The binder covers a surface of a bacterial MoaD/ThiS family protein made up of a helical stretch, the loop beyond it and a short piece of strand. Charged and nonpolar side chains lie close together there. The binder is a nanobody, numbered sequentially along its chain, and every substitution is made in it. All structures and binding effects described here are computational predictions, not measurements.

Target sequence: MPAVRVVLRGEFKRLAGGKGELTIDLPEGGTAQMLLERVAPLCGSAFAAKVLTHDGRIMHGVSIFLNGRELDTGGTLPSRTVIPGGQVEIMRLSAS

Starting nanobody sequence: QVQLQESGGGLVQPGGSLRLSCTASESLDNFITVGWYRQISGKERELVARIRIYFRGTDYSDSVKGRFTITRDNTKNTVYLQMNSLKRGDTAVYYCNAEFQTPAGTRDIWGQGTQVTVSS

Backbone model:
Amino acid sequence: MPAVRVVLRGEFKRLAGGKGELTIDLPEGGTAQMLLERVAPLCGSAFAAKVLTHDGRIMHGVSIFLNGRELDTGGTLPSRTVIPGGQVEIMRLSAS
Amino acid sequence: QVQLQESGGGLVQPGGSLRLSCTASESLDNFITVGWYRQISGKERELVARIRIYFRGTDYSDSVKGRFTITRDNTKNTVYLQMNSLKRGDTAVYYCNAEFQTPAGTRDIWGQGTQVTVSS
Repeated sequence: MPAVRVVLRGEFKRLAGGKGELTIDLPEGGTAQMLLERVAPLCGSAFAAKVLTHDGRIMHGVSIFLNGRELDTGGTLPSRTVIPGGQVEIMRLSAS
Repeated sequence: QVQLQESGGGLVQPGGSLRLSCTASESLDNFITVGWYRQISGKERELVARIRIYFRGTDYSDSVKGRFTITRDNTKNTVYLQMNSLKRGDTAVYYCNAEFQTPAGTRDIWGQGTQVTVSS
């Protein structure tokens, strides 16, 4: 099973109680939804409330990077975004 | 240790209703999914209904769609299965299941089961 190293930056690290890094094993073909379903309970409800809407979409202003490349999460469903392995970073990019 | 406690089973006539409850020993927000499976005598345990905690979605087996409804109450750490229009074929032991993530991988836990008997 591919391992995904999840890195939480800035406010998300603080919301997760100081957890800056997690390792999650995903099945082959695993999606961002499957990743987040596993990350959210480990990081607690305060983290989940800032990353996910009540219906399970990515909150506006939250950026997710796969191996340094930002994923298209602006309206794209996490159930359709495949995470083949590697490193996923979750952060909030500053607004101007 | 995570524990699940089922309640609400019993004897009911065909066409009747029952409401099952599954109360977790910790917040429902700690799980990936929570739901019910059932074991009809002499058969393998099968999915009945399952709710995803962080993403919109419920899964129902075809045999219960339109008759059973799964809901949750986070304030009570409880998931409910409303069973309407019960048939003799719904007679089974109903088990609560919760899926959760650990550093060692995805795990699940089962309740002890509650008997539902549909008989006249």

In the starting model, CDR1 meets the helix at target Glu37 and Arg38. CDR2 spans the helix and the loop containing target Leu52 and Asp55, while CDR3 approaches target Arg38 and Leu42.

## Candidate 1: positions 52 and 101

In p.Arg52Lys+p.Gln101Tyr, the outgoing CDR2 arginine grazes target Gln33 and Glu37, while the CDR3 glutamine hydrogen-bonds to target Arg38 and rests against it and Leu42. With these substitutions, the binder is predicted to bind much less tightly than the starting design. No reliable pose emerges. Lysine keeps the charge with less reach and tyrosine adds bulk, but their effects cannot be separated.

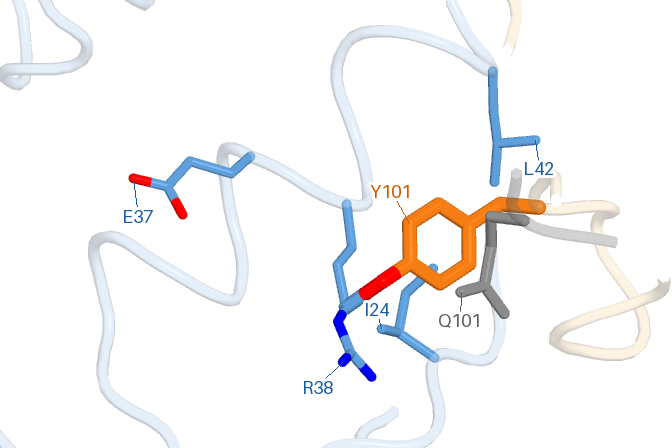
Substitution p.Gln101Tyr near target Ile24, Arg38 and Leu42, with the old side chain gray, the new one orange and target residues blue. In every panel, a dashed line is a polar contact in that particular model; only those that persist from model to model count as bonds in the text.

## Candidate 2: positions 54 and 55

Next, p.Tyr54Trp+p.Phe55Met replaces two CDR2 rings. Tyr54 lies against target Ala40, Pro41, Ala48 and Leu52, and Phe55 against target Gln33, Leu36, Glu37, Leu52 and Gly56. The result is a predicted loss of affinity. The pose is uncertain, but both replacements are hydrophobic, suggesting that shape matters as well as nonpolar character.

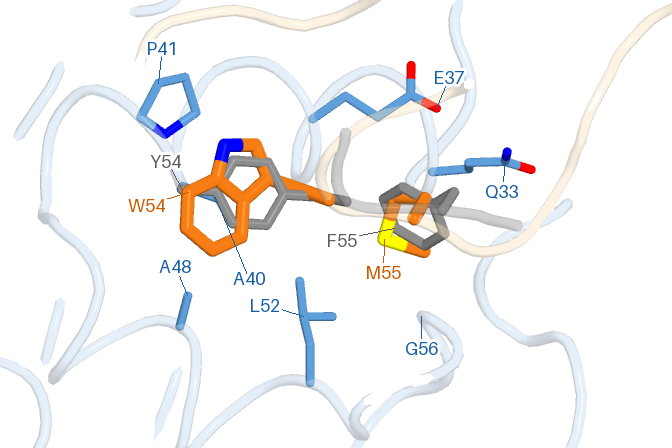
Substitutions p.Tyr54Trp+p.Phe55Met near target Glu37, Pro41 and Leu52.

## Candidate 3: positions 52 and 55

The pair p.Arg52Tyr+p.Phe55Leu removes the arginine that brushes target Glu37 and the ring lying between target helix and loop. Computationally, this variant looks like a far worse binder than the best design so far. It has no dependable pose. Losing a positive charge near the glutamate may contribute, although neither substitution is isolated.

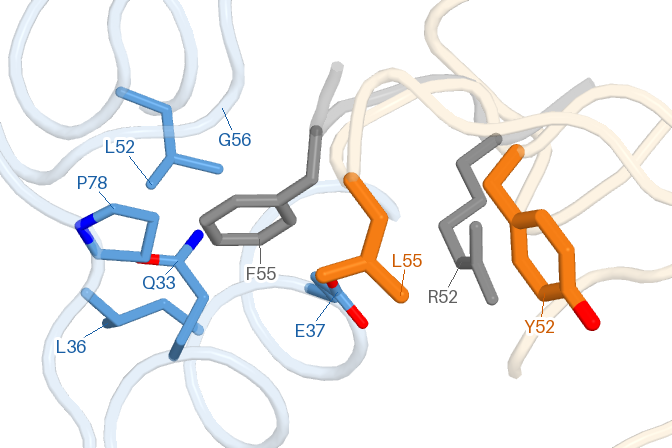
Substitutions p.Arg52Tyr+p.Phe55Leu near target Gln33, Glu37 and Leu52.

## Candidate 4: position 54

On its own, p.Tyr54Arg replaces the ring covering target Ala40, Pro41, Ala48 and Leu52. Against the best design so far, the variant is predicted to be a much weaker binder. Its placement is unresolved. This nonpolar patch probably suits a flat ring better than a charged group that is costly to strip of water.

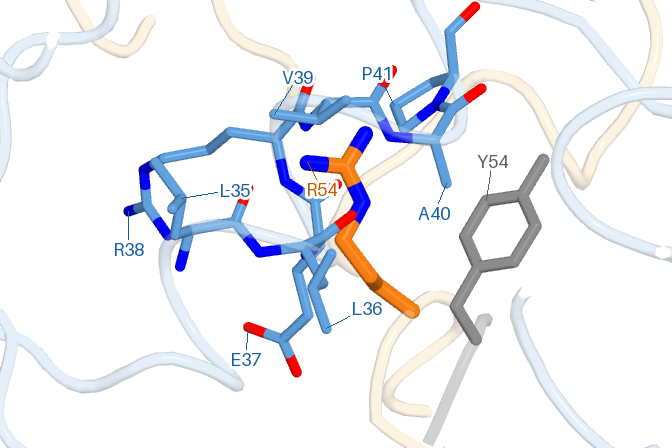
Substitution p.Tyr54Arg, overlaid on the earlier design's pose near target Glu37, Ala40 and Pro41.

## Candidate 5: position 55

Substitution p.Phe55Tyr adds a hydroxyl to the ring that contacts target Leu36, Leu52 and their neighbours. With it, the binder is expected to hold the target less tightly. No trustworthy pose results; the hydroxyl may lack room or a hydrogen-bonding partner.

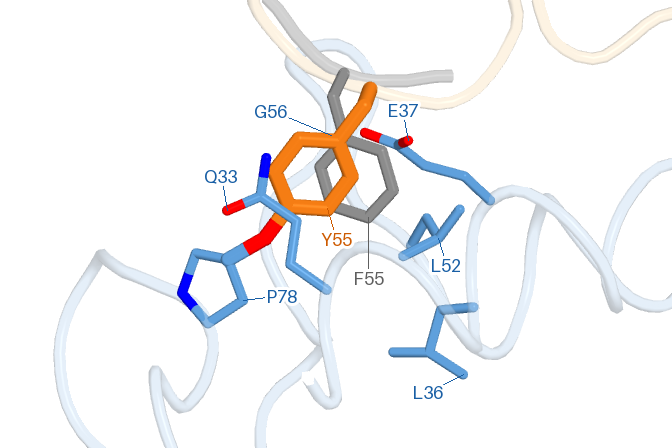
Substitution p.Phe55Tyr near target Leu36, Leu52 and Gly56.

## Candidate 6: positions 32 and 56

In p.Ile32Trp+p.Arg56Tyr, the original CDR1 isoleucine sits against target Glu37 and Arg38, and the CDR2 arginine against target Asp55. Predicted affinity falls sharply. The model settles on no clear arrangement. Crowding at the helix and loss of charge beside the aspartate are both plausible causes.

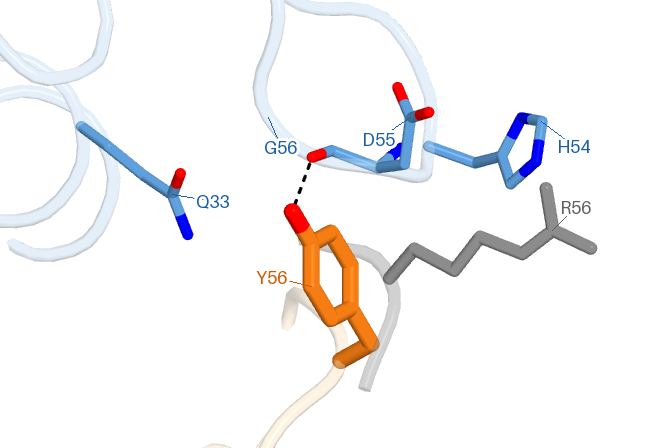
Substitution p.Arg56Tyr near target His54, Asp55 and Gly56.

## Candidate 7: positions 55 and 56

The combination p.Phe55Tyr+p.Arg56Pro alters the neighbours that touch target Leu52 and Asp55, respectively. In the model, it looks like a far poorer binder than the best design so far. No credible pose is found. The setback exceeds that of tyrosine alone, perhaps because proline both removes a charge and constrains the CDR2 backbone.

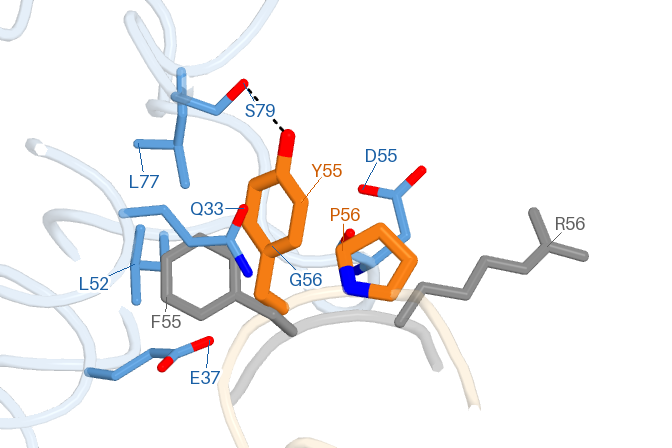
Substitutions p.Phe55Tyr+p.Arg56Pro near target Leu52, Asp55 and Gly56.

## Candidate 8: positions 54 and 101

Here p.Tyr54Arg+p.Gln101Phe replaces the ring on target Pro41 and the amide bonded to target Arg38. Relative to the best design so far, this is predicted to be much the weaker binder. The pose is again undetermined. Arginine alone already causes a large predicted loss, so little can be inferred about the phenylalanine.

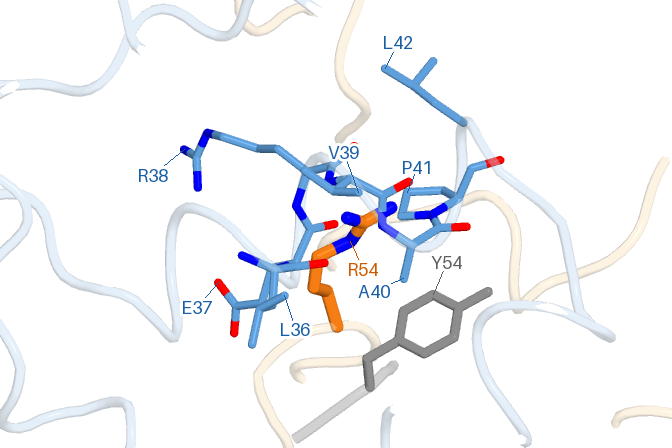
Substitution p.Tyr54Arg, superimposed on the earlier design's pose near target Glu37, Ala40 and Pro41.

## Candidate 9: position 106

Substitution p.Thr106Leu removes a CDR3 threonine that hydrogen-bonds to target Arg38. With leucine there, the binder is predicted to bind less tightly. It cannot be placed reliably. Leucine's side chain forms no hydrogen bonds, but its greater bulk or an effect on loop shape could equally be responsible.

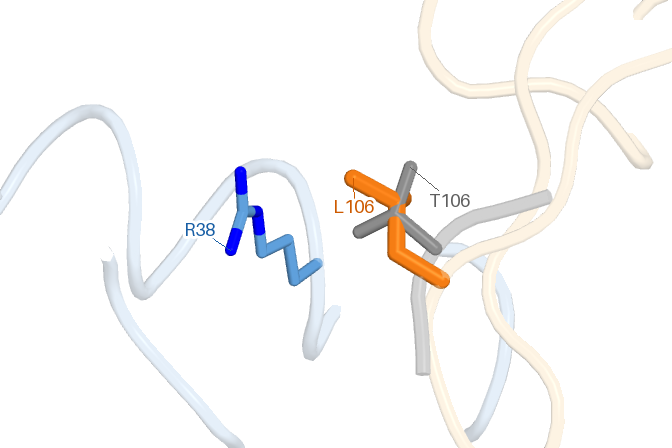
Substitution p.Thr106Leu beside target Arg38.

## Candidate 10: positions 52 and 55

In p.Arg52Ile+p.Phe55Gln, the binder gives up the arginine skimming target Glu37 and the ring against target Leu36 and Leu52. A large loss of affinity is predicted. No convincing pose remains. The pair puts a nonpolar group near an acid and a polar one near leucines, and either mismatch could matter.

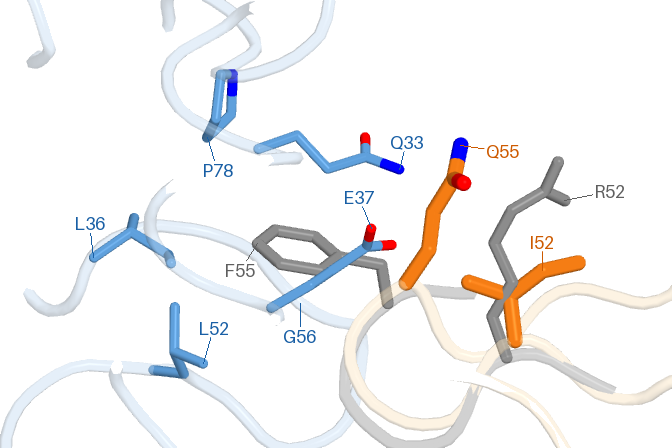
Substitutions p.Arg52Ile+p.Phe55Gln, laid over the earlier design's pose near target Leu36, Glu37 and Leu52.

## Candidate 11: positions 29 and 52

The pair p.Asp29Leu+p.Arg52Gly changes two lightly engaged residues, a CDR1 aspartate near target Pro41 and Ser45 and the arginine near target Gln33 and Glu37. By prediction, it looks far worse at binding than the best design so far. The pose is unreliable. Every candidate lacking Arg52 has fared badly, hinting at a larger role than its contacts suggest, though each also carries another substitution.

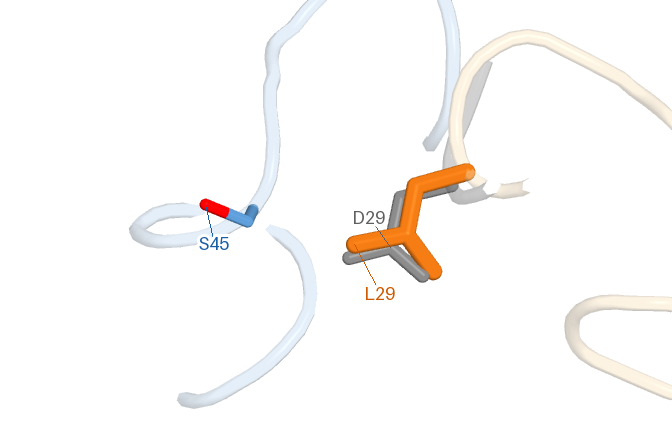
Substitution p.Asp29Leu near target Ser45.

## Candidate 12: position 57

Substitution p.Gly57Thr adds a side chain at a CDR2 position with no persistent target contact. Against the best design so far, still the starting nanobody, it is predicted to be the stronger binder, and it is carried forward.

Thr57 makes no lasting contact either, so direct interactions do not explain the gain. Threonine may restrict a backbone that glycine leaves flexible. In this design, Arg52 forms a salt bridge with target Glu37, and Gln101 rests against target Ile24, Arg38 and Leu42.

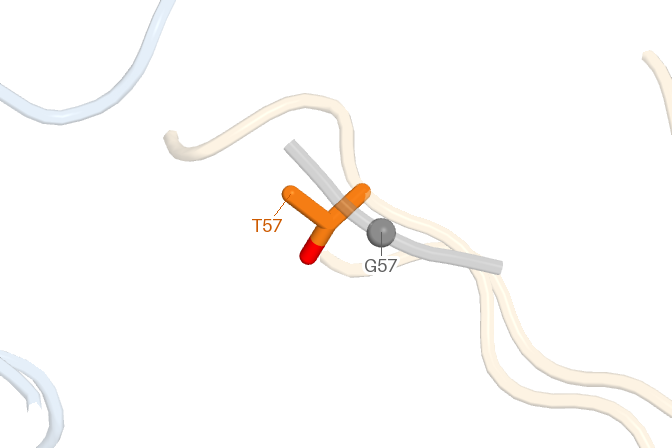
Substitution p.Gly57Thr, with no target residue near enough to be drawn.

## Candidate 13: positions 29 and 101

On the Thr57 design, p.Asp29Trp+p.Gln101Trp replaces the aspartate at the fringe of target Pro41 and Ser45 and the glutamine against target Ile24, Arg38 and Leu42. With both tryptophans, the binder is expected to bind far less tightly. No well-defined pose appears, and either large ring could obstruct the approach.

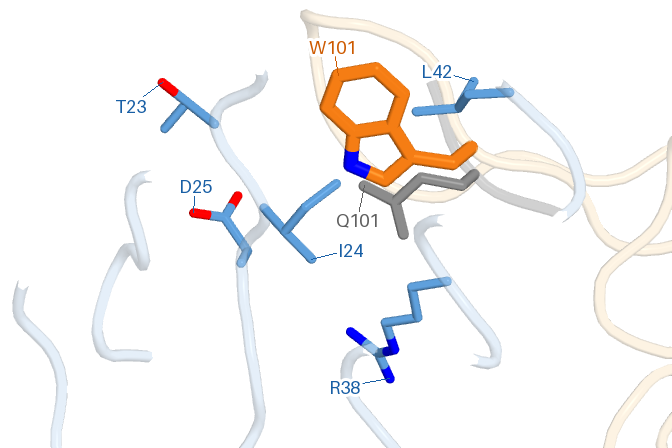
Substitution p.Gln101Trp near target Ile24, Arg38 and Leu42.

## Candidate 14: positions 32 and 52

In p.Ile32Phe+p.Arg52His, the isoleucine being replaced touches target Glu37 and Arg38, and the arginine pairs with that same glutamate. The predicted drop in affinity is large. The complex is poorly defined. Histidine, shorter and mostly neutral, is unlikely to keep the salt bridge, and phenylalanine may crowd the helix.

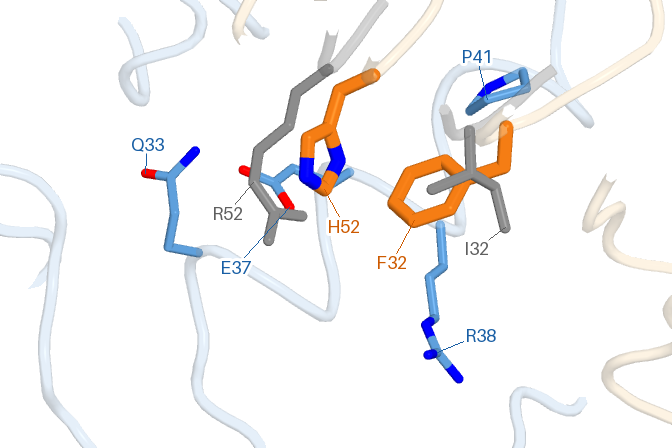
Substitutions p.Ile32Phe+p.Arg52His near target Glu37 and Arg38.

## Candidate 15: position 55

Substitution p.Phe55Tyr recurs in the Thr57 design, where the phenylalanine touches target Pro78 as well as its earlier partners. The modelled variant looks like a much worse binder than the best design so far. Again no firm pose results. Losses in both backgrounds suggest that this site accommodates the extra hydroxyl poorly.

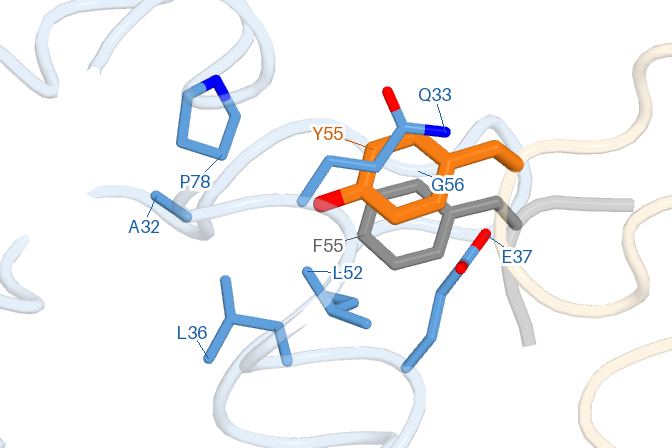
Substitution p.Phe55Tyr near target Leu36, Leu52 and Pro78.

## Candidate 16: positions 32 and 101

The pair p.Ile32Val+p.Gln101Asp shortens two side chains that both lie against target Arg38. Compared with the best design so far, it is predicted to be a far weaker binder. Its position on the target is uncertain. Aspartate could attract the arginine, but may be too short or too polar beside target Ile24 and Leu42, while valine offers less packing surface.

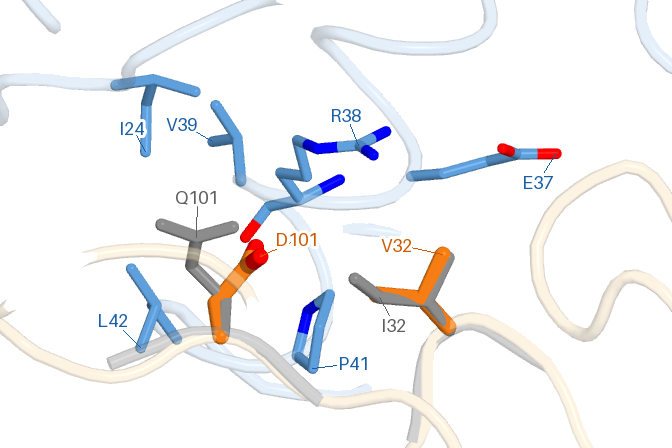
Substitutions p.Ile32Val+p.Gln101Asp, placed on the earlier design's pose near target Ile24, Arg38 and Leu42.

## Candidate 17: positions 55 and 103

In p.Phe55Leu+p.Pro103Ile, the outgoing ring contacts target Gln33, Leu36, Glu37, Leu52, Gly56 and Pro78, whereas the CDR3 proline has no regular partner. With this pair, the binder is predicted to bind more tightly, and both substitutions are kept.

Leu55 touches only target Gln33 and Glu37, and Ile103 stays clear of the target. Tyr54 gains contact with target Glu37, but Thr106 loses its hydrogen bond to target Arg38, and Arg52 comes near that like-charged residue. These contacts do not readily explain the gain, and neither substitution can be credited alone. Leucine is evidently tolerated here, so the loss in candidate 3 may reflect its partner substitution or the different background.

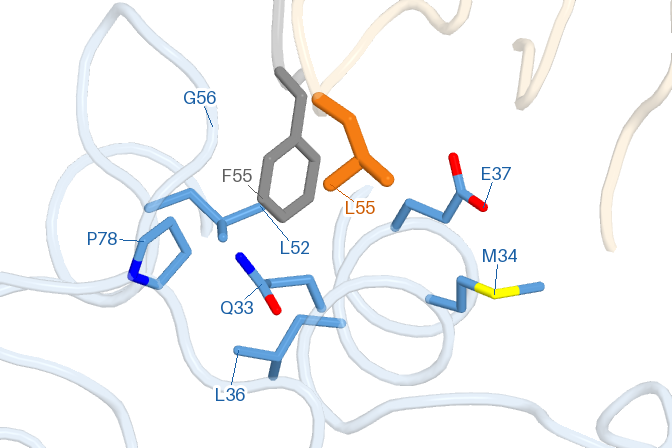
Substitution p.Phe55Leu near target Gln33, Glu37 and Leu52.

## Candidate 18: positions 55 and 57

Keeping Ile103, p.Leu55Phe+p.Thr57Gly reverts the leucine against target Gln33 and Glu37 and the threonine without a stable contact. Predicted affinity decreases, so Leu55 and Thr57 stay.

Phenylalanine recovers target Leu36, Leu52 and Gly56, the Thr106 hydrogen bond returns, and Arg52 no longer lies close to target Arg38, while Tyr54 loses target Glu37. A fuller set of contacts therefore need not mean better predicted binding. Removing Thr57, which helped on its own, may account for part of the loss.

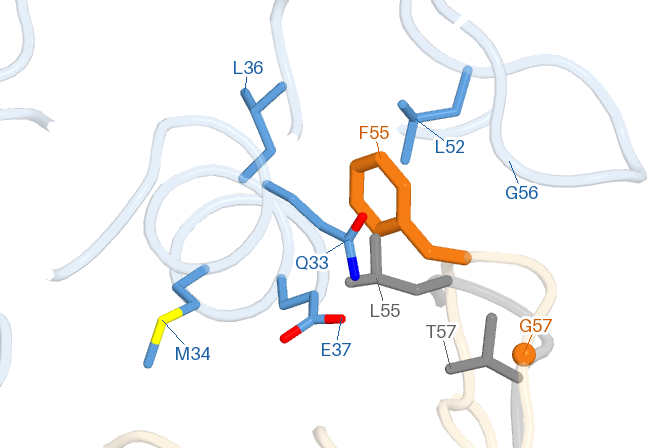
Substitutions p.Leu55Phe+p.Thr57Gly, with target Gln33, Leu36, Glu37 and Leu52.

## Candidate 19: positions 30 and 33

Within CDR1, p.Asn30Lys+p.Thr33Val replaces an asparagine that brushes target Pro41 and a threonine with no consistent target contact. In the prediction, this variant looks like a better binder than the best design so far, and it is retained.

Lys30 only grazes the same proline, and Val33 has no steady partner. Elsewhere, Tyr54 gains contact with target Leu52, and Leu55 with target Gly56. The pair may help seat CDR2 indirectly, although their shares are unknown.

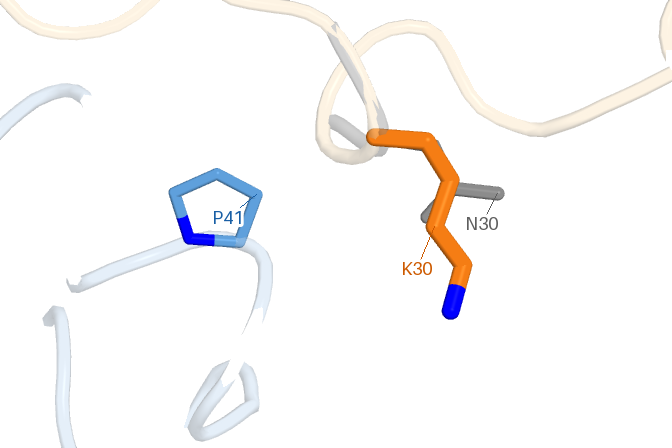
Substitution p.Asn30Lys beside target Pro41.

## What the predictions favor

Candidate 19 is the best design overall, carrying p.Asn30Lys+p.Thr33Val+p.Phe55Leu+p.Gly57Thr+p.Pro103Ile. It is predicted to bind far better than the starting nanobody, with moderate confidence in the modelled interface.

Final nanobody sequence: QVQLQESGGGLVQPGGSLRLSCTASESLDKFIVVGWYRQISGKERELVARIRIYLRTTDYSDSVKGRFTITRDNTKNTVYLQMNSLKRGDTAVYYCNAEFQTIAGTRDIWGQGTQVTVSS

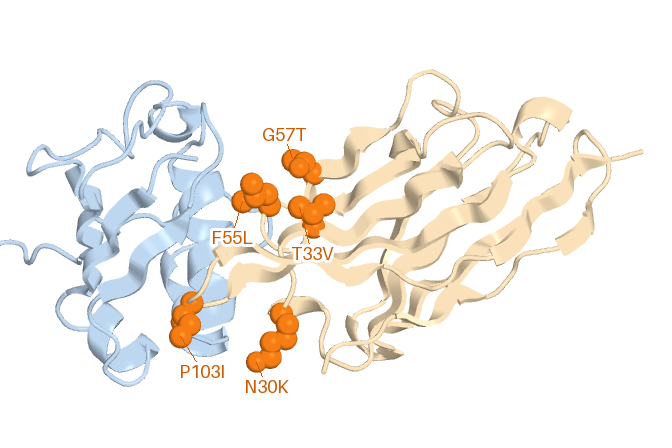
The final complex, with the target pale blue, the binder pale orange and side chains differing from the start as orange spheres.

Along the target helix, the predictions favor a mid-sized branched side chain, Ile32, against target Glu37 and Arg38, and a long positive one, Arg52, paired with target Glu37 despite the nearby Arg38. Neutral Gln101 lies over target Ile24, Arg38 and Leu42. Toward the loop, Arg56 rests against target His54 and Asp55 and hydrogen-bonds to the histidine's backbone. These preferences are provisional, since each position changes only alongside another.

Between helix and loop, the predictions favor the aromatic Tyr54 over target Glu37, Ala40, Pro41 and Leu52, and a nonpolar residue at binder position 55, where the best design's leucine meets target Gln33, Glu37 and Gly56. The clearest things to avoid are arginine at binder position 54, tyrosine at 55 and leucine at 106. Large rings at 32 or 101 also appear only in predicted losses. The models favor preserving this central chemistry while adjusting nearby residues with little target contact, as with Thr57, which may help by shaping the binding loop.